A phenylalanine on an exposed helix marks the binding site of the target, a SURP motif domain-containing protein from Bilateria. Other hydrophobic side chains lie beside it, with charged and polar residues around them. The binder is a 64-residue minibinder. All structures and binding effects described here are inferred by computation, and none has been measured.

Target sequence: MPSIDVIQTPIEDGKLTTEEVPTTKPSIGIIYPPPEVRNIVDKTASFVARNGPEFENRIRQNEVNNPKFNFLQPTDAYHGYYQHKVEEFKQGRGTL

Starting binder sequence: MSAEGRRILEEALREFRRRMRNGESRASLYSVKDRALFRAIDMDDAEFAKRVLEEFGEEIKRAQ

Computed backbone of the complex, before any changes:
Amino acid sequence: MPSIDVIQTPIEDGKLTTEEVPTTKPSIGIIYPPPEVRNIVDKTASFVARNGPEFENRIRQNEVNNPKFNFLQPTDAYHGYYQHKVEEFKQGRGTL
Amino acid sequence: MSAEGRRILEEALREFRRRMRNGESRASLYSVKDRALFRAIDMDDAEFAKRVLEEFGEEIKRAQ
Repeated sequence: MPSIDVIQTPIEDGKLTTEEVPTTKPSIGIIYPPPEVRNIVDKTASFVARNGPEFENRIRQNEVNNPKFNFLQPTDAYHGYYQHKVEEFKQGRGTL
Repeated sequence: MSAEGRRILEEALREFRRRMRNGESRASLYSVKDRALFRAIDMDDAEFAKRVLEEFGEEIKRAQ
């Protein structure tokens, strides 16, 4: 049950966020995929973080019927984990 | 694009066309693309990944 709602961006920098996070969360927590699935998710997340969201969009569109890439769809149980890994890799904190 | 990526891409396209000539299923054809794409991601070779998406996109359109 995703909410695509209007989210005012946080104004403050640093560790403290004074603005509301997205008003509706797709899930309470991140669901960790099993190791086999995690491998492709992590590598894809690293690739997207390094090469830009346009690759994410192209892979999502081209692989829409491929179950191995279901995590790119917002409705997939592992989508939250994938997004978290992309952010980690963008910040230089991810490991493969 | 790395030399390894170019070699893998060329081999994948040859195999795709071979399977198409042999009348193999759509699943069999797409498995060739999937393997090439996974390899490009695994190698972190963005140009290779771009070529996989573009070249196989064109081949699939021609097969329709």

The starting binder meets that phenylalanine, F47, with I41 from helix 2 and A49 from helix 3. Around them, binder K33, D42, D44 and E54 form salt bridges with target E63, K43, R50 and R58, respectively. Each candidate is made from, and compared with, the best design so far, called the parent.

## Candidate 1: F38Y

For F38Y, predicted binding moves in neither direction. This helix 2 position rests against target I40 whether it holds phenylalanine or tyrosine. The ring is preserved and the added hydroxyl finds no evident partner, which fits the neutral result. The starting design remains the parent.

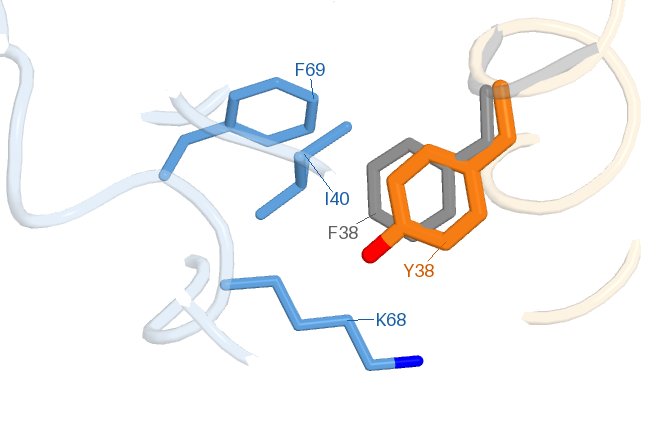
F38Y near target I40, K68 and F69, with the old side chain in gray, the new one in orange and target residues in blue. The close-ups each come from a single predicted structure, whose polar contacts are dashed; the text goes by what most predictions agree on, which may be fewer bonds.

## Candidate 2: A49K+L53P

Relative to the parent, A49K+L53P greatly weakens the predicted association. In the parent's helix 3, A49 lies against target F47 and L53 against target N62, but the candidate cannot be placed reliably on the target. Lysine may crowd the aromatic ring and proline may disrupt the helix, although their effects cannot be separated here. Neither is kept.

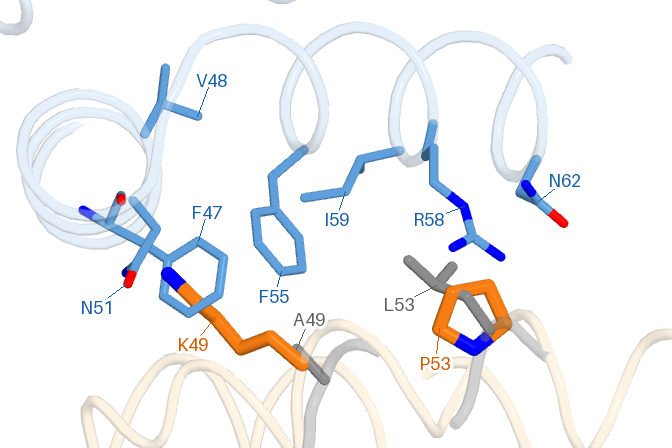
A49K+L53P laid onto the parent's pose, near target F47, F55, R58, I59 and N62.

## Candidate 3: S31A+K50R

Introduced into the parent, S31A+K50R produces a gain in predicted binding. Position 31 in helix 2 has no lasting target contact before or after. In helix 3, arginine keeps the lysine's contact with target F55, despite approaching the like charge of target R58, and binder A49 now reaches F55 too. Closer packing or alanine's preference for helices could contribute, but neither change is isolated. Both are carried forward.

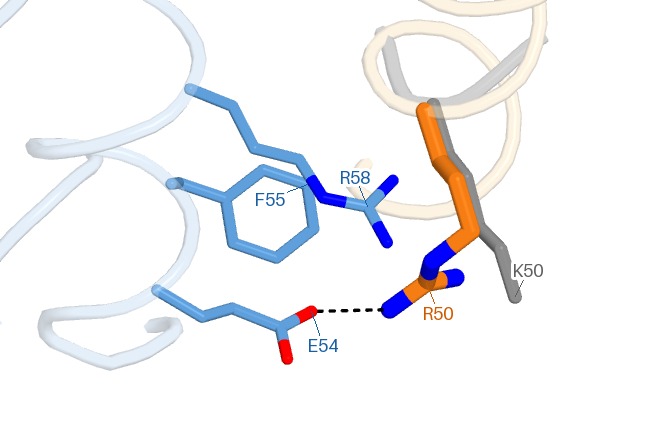
K50R beside target E54, F55 and R58.

## Candidate 4: L37Y

L37Y is expected to weaken the complex severely. The helix 2 leucine sits against target E63 and F69, whereas tyrosine touches I59 and F69 and hydrogen bonds to T44. Some contacts appear elsewhere, but binder F38, I41 and D42 lose their packing against target K68, F69 and K43, respectively. The larger ring probably shifts helix 2, at a cost its hydrogen bond cannot repay. L37 stays.

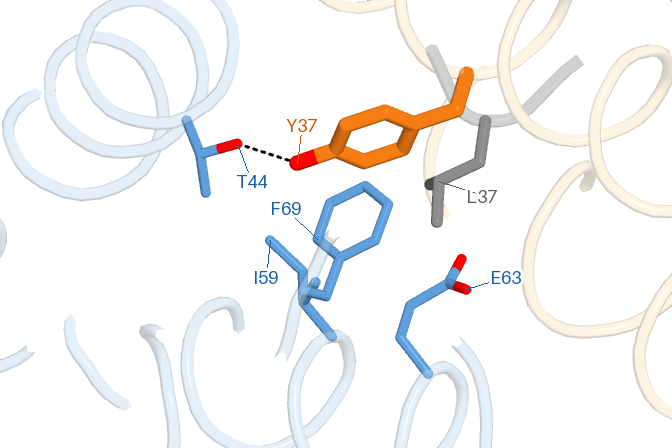
L37Y among target T44, I59, E63 and F69.

## Candidate 5: L53F

With L53F, the modelled interaction is reinforced. Leucine at this helix 3 position contacts target R58 and N62, and phenylalanine keeps both while extending to I59. The added hydrophobic contact appears to outweigh the loss of the salt bridge between binder E54 and target R58. This candidate becomes the parent.

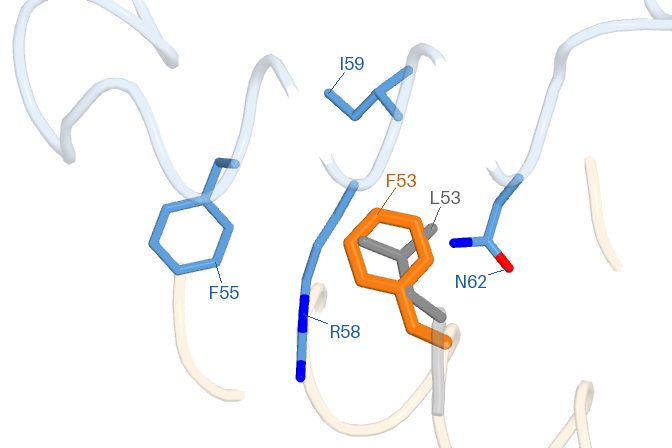
L53F with target F55, R58, I59 and N62.

## Candidate 6: D45E

Predicted binding stays level with D45E. The residue lies in the loop between binder helices 2 and 3, and either side chain only grazes target F47. Lengthening it preserves the charge and creates no new interaction, so the parent is retained.

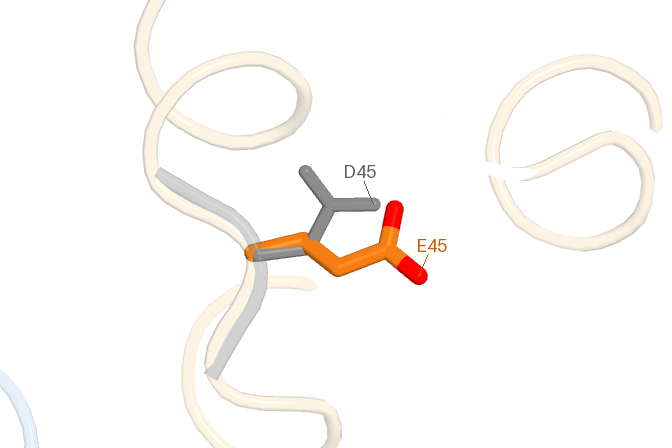
D45E, with no target residue close enough to be drawn.

## Candidate 7: R50H+E54K

Compared with the parent, R50H+E54K does not appreciably alter the computed association. Binder R50 in helix 3 forms a salt bridge with target E54 but also lies near the positive target R58; histidine only brushes F55 and R58. The binder's own E54 scarcely reaches R58, and lysine there has no stable contact. Losing an attraction together with a repulsion may explain the balance. Neither change is adopted.

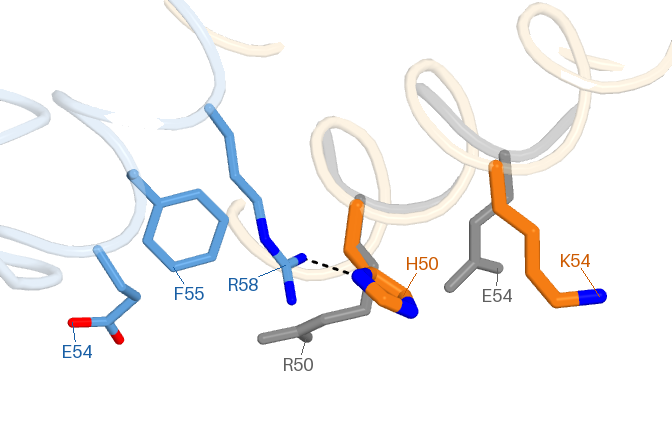
R50H+E54K opposite target E54, F55 and R58.

## Candidate 8: D34S

Placed in the parent, D34S yields a predicted gain in binding. The helix 2 aspartate hydrogen bonds to target N66 but holds its negative charge close to target E63. Serine hydrogen bonds to both, and binder F38 gains contact with target K43. Relief of the charge repulsion is a likely reason for the improvement. D34S is carried forward.

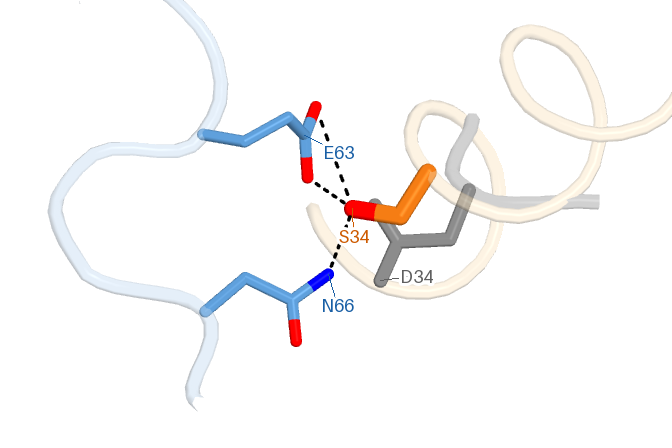
D34S beside target E63 and N66.

## Candidate 9: F53V

F53V is expected to make the complex much weaker. Phenylalanine spans target F55, R58, I59 and N62, while valine reaches only N62. Binder D44 also loses its hydrogen bond to target N51, and binder A46 trades target N51 and F55 for F47. The short, branched side chain seems unable to fill the space, letting helix 3 settle differently. F53 stays.

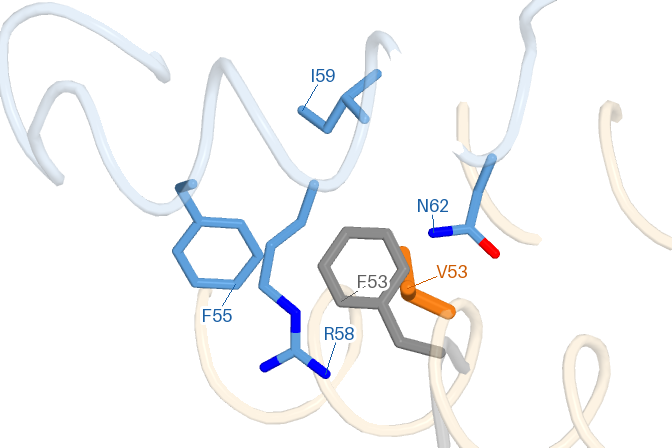
F53V facing target F55, R58, I59 and N62.

## Candidate 10: A49R

A49R sharply undermines the predicted interaction. The helix 3 alanine fits against the rings of target F47 and F55. With arginine, no dependable binding arrangement emerges, so its contacts are unknown. This single change suggests that the site lacks room for a long, charged side chain, in keeping with the earlier candidate containing A49K. The parent keeps A49.

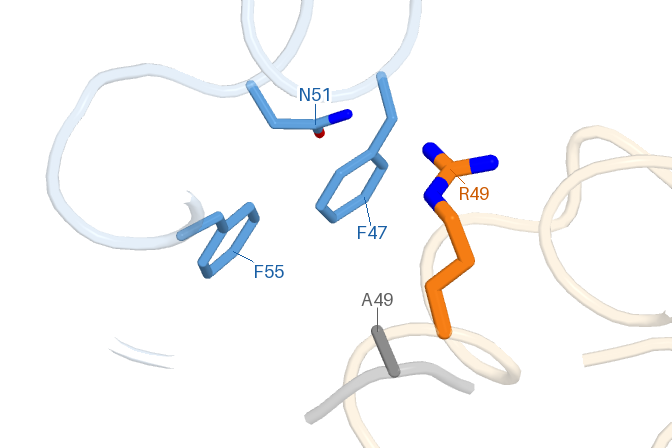
A49R near target F47, N51 and F55.

## Candidate 11: K33R

For K33R, computed binding shows no clear shift. The helix 2 lysine forms a salt bridge with target E63 and a hydrogen bond to the backbone of target N62. Arginine keeps the backbone bond and exchanges the salt bridge for further hydrogen bonding and packing with N62, while binder F38 loses target K43. These differences appear to offset one another, and K33 remains.

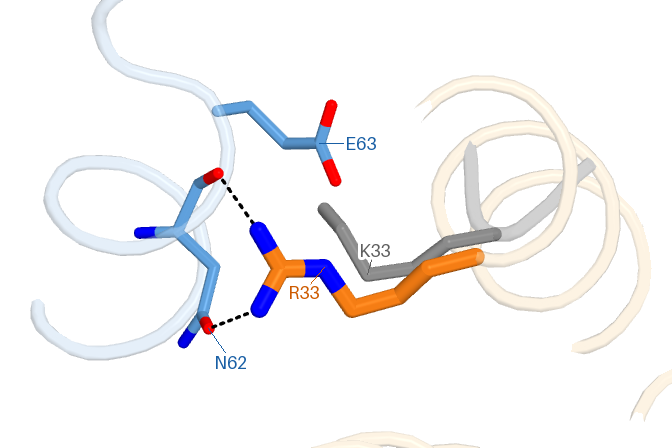
K33R beside target N62 and E63.

## Candidate 12: K33Y+F38Q

Relative to the parent, K33Y+F38Q weakens the modelled association by a wide margin. Tyrosine still engages target N62 but lacks the lysine's backbone hydrogen bond and E63 salt bridge. Further along helix 2, glutamine touches target I40 and F69 instead of I40 and K43. Binder D42 and F53 also lose packing against target K43 and N62, respectively. Disturbing a polar anchor and a hydrophobic contact together may loosen the helix, but the share of each is unknown. Both changes are dropped.

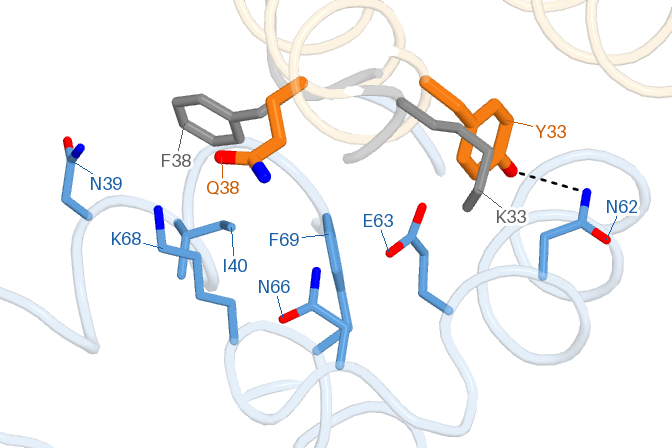
K33Y+F38Q with nearby target residues, including I40, N62, E63 and F69.

## Candidate 13: K33L+I41M

Introduced into the parent, K33L+I41M produces a loss in predicted binding. Leucine cannot make the lysine's polar bonds and only skims target N62 and E63. Methionine, also in helix 2, retains target F47 and F69 but exchanges K43 and I59 for T44, while binder F38 moves from target K43 to F69. The missing bonds at position 33 are a plausible cause, though the repacking may also count. The parent stands.

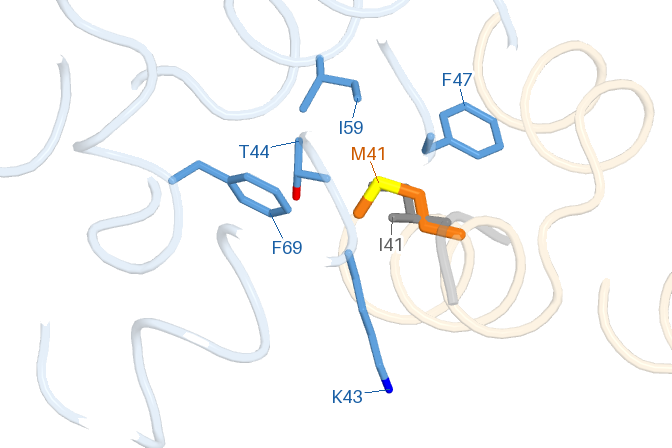
I41M among target K43, T44, F47, I59 and F69.

## Candidate 14: S34A+D44N

S34A+D44N is expected to leave the complex about as stable as before. Alanine gives up the serine's hydrogen bonds to target E63 and N66. In the loop, asparagine loses the salt bridge to target R50 but still lies against it and bonds to target N51. Binder F38 loses target K43. This tolerance suggests that D34S helps more by removing a charge than by adding a hydrogen bond. The pair is not adopted.

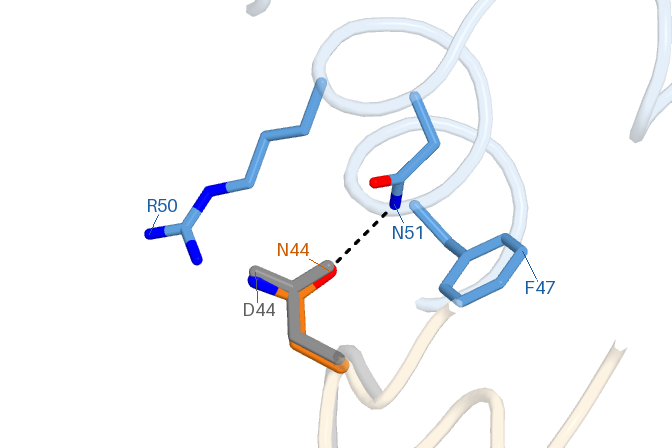
D44N next to target F47, R50 and N51.

## Candidate 15: E54D

With E54D, the predicted strength of the interaction is undisturbed. The helix 3 glutamate has no persistent target contact in this parent, whereas aspartate forms a salt bridge with target R58. Binder F38 again loses target K43. A salt bridge at the rim may bring little net benefit because water competes for both charges. The parent keeps E54.

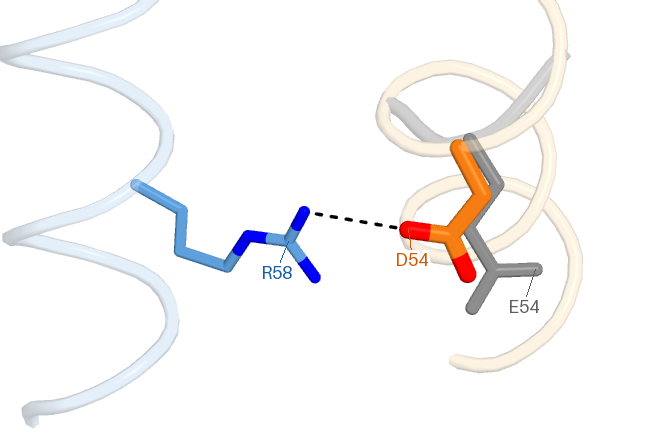
E54D opposite target R58.

## Candidate 16: L37R+F53E

For L37R+F53E, predicted binding moves steeply downward. Arginine pairs with target E63 and touches N62, but abandons the leucine's contact with I59. Glutamate replaces the phenylalanine's broad packing with a marginal approach to N62. Binder K33 loses its bonds to target N62 and E63, and binder S34 its bond to target N66. Charged side chains probably suit this hydrophobic patch poorly, although neither change is tested alone. Both are discarded.

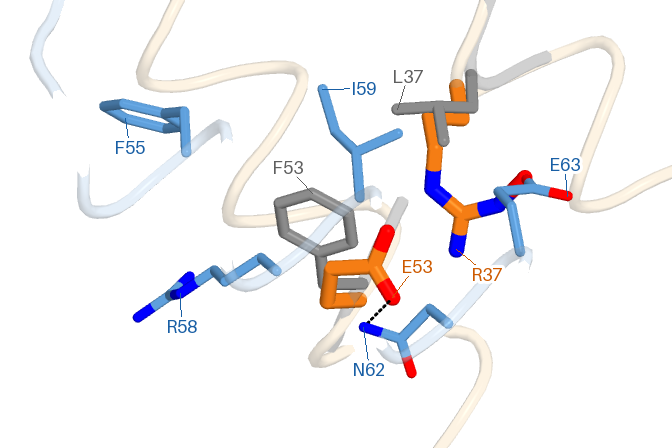
L37R+F53E with target F55, R58, I59, N62 and E63.

## Candidate 17: F38M

Compared with the parent, F38M leaves the computed association essentially unaltered. Phenylalanine lies against target I40 and K43, and methionine against I40, K68 and F69. A flexible hydrophobic chain apparently serves as well as a ring at this helix 2 position. F38 is retained.

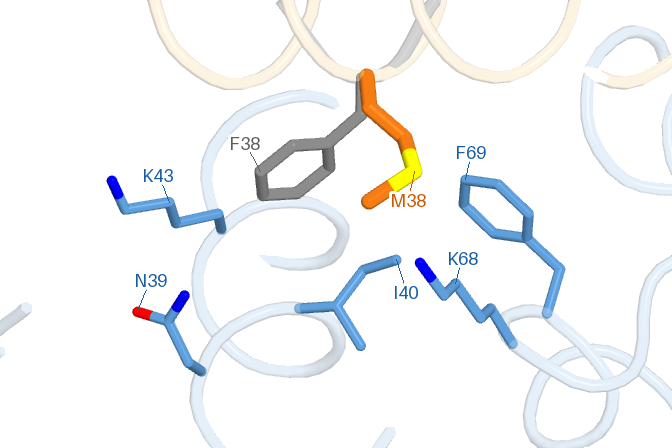
F38M near target N39, I40, K43, K68 and F69.

## Candidate 18: I41V

Placed in the parent, I41V produces no net change in predicted binding. Valine preserves the helix 2 isoleucine's contacts with target K43 and F47, loses I59 and F69, and gains T44. The smaller branched side chain seems to cover enough of this surface. The parent is unchanged.

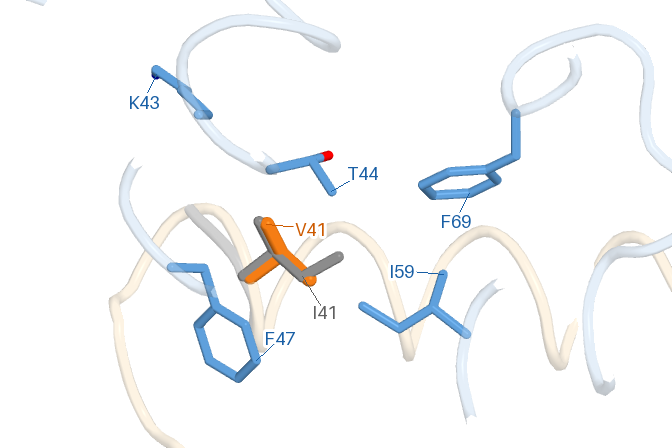
I41V among target K43, T44, F47, I59 and F69.

## The resulting design and its interface

The best design overall is candidate 8, which carries S31A+D34S+K50R+L53F. It is predicted to bind far better than the starting design, and its interface is modelled with confidence.

Final binder sequence: MSAEGRRILEEALREFRRRMRNGESRASLYAVKSRALFRAIDMDDAEFARRVFEEFGEEIKRAQ

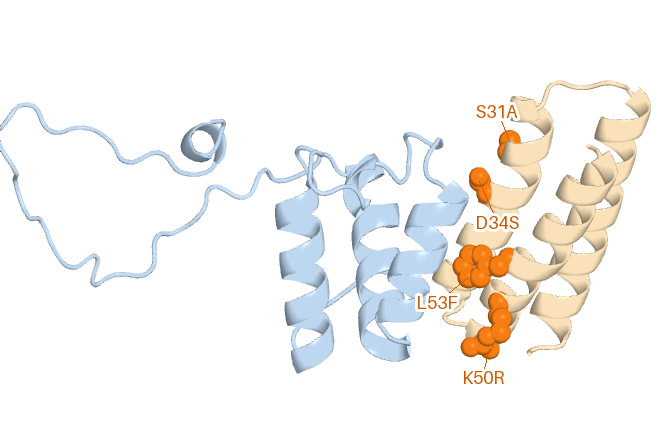
The whole final complex, with the target in pale blue, the binder in pale orange and side chains that differ from the start as orange spheres.

The predictions favor a closely fitted hydrophobic face over target F47, F55, I59 and F69. On the binder, this means a small alanine at 49, a large aromatic residue at 53, leucine at 37, and isoleucine or valine at 41. Binder position 38, against target I40, accepts phenylalanine, tyrosine or methionine.

Near target N62, E63 and N66, the predictions favor lysine or arginine at binder position 33 and a small, uncharged residue at 34. Binder positions 44, 45, 50 and 54 tolerate the alternatives tried, and their salt bridges appear to matter less than the central packing.

The changes to avoid, by these predictions, are a long, charged side chain at binder position 49, tyrosine at 37, valine at 53 and aspartate at 34. Paired changes also argue, less directly, against proline in helix 3, charges at 37 and 53, and loss of the positive residue at 33.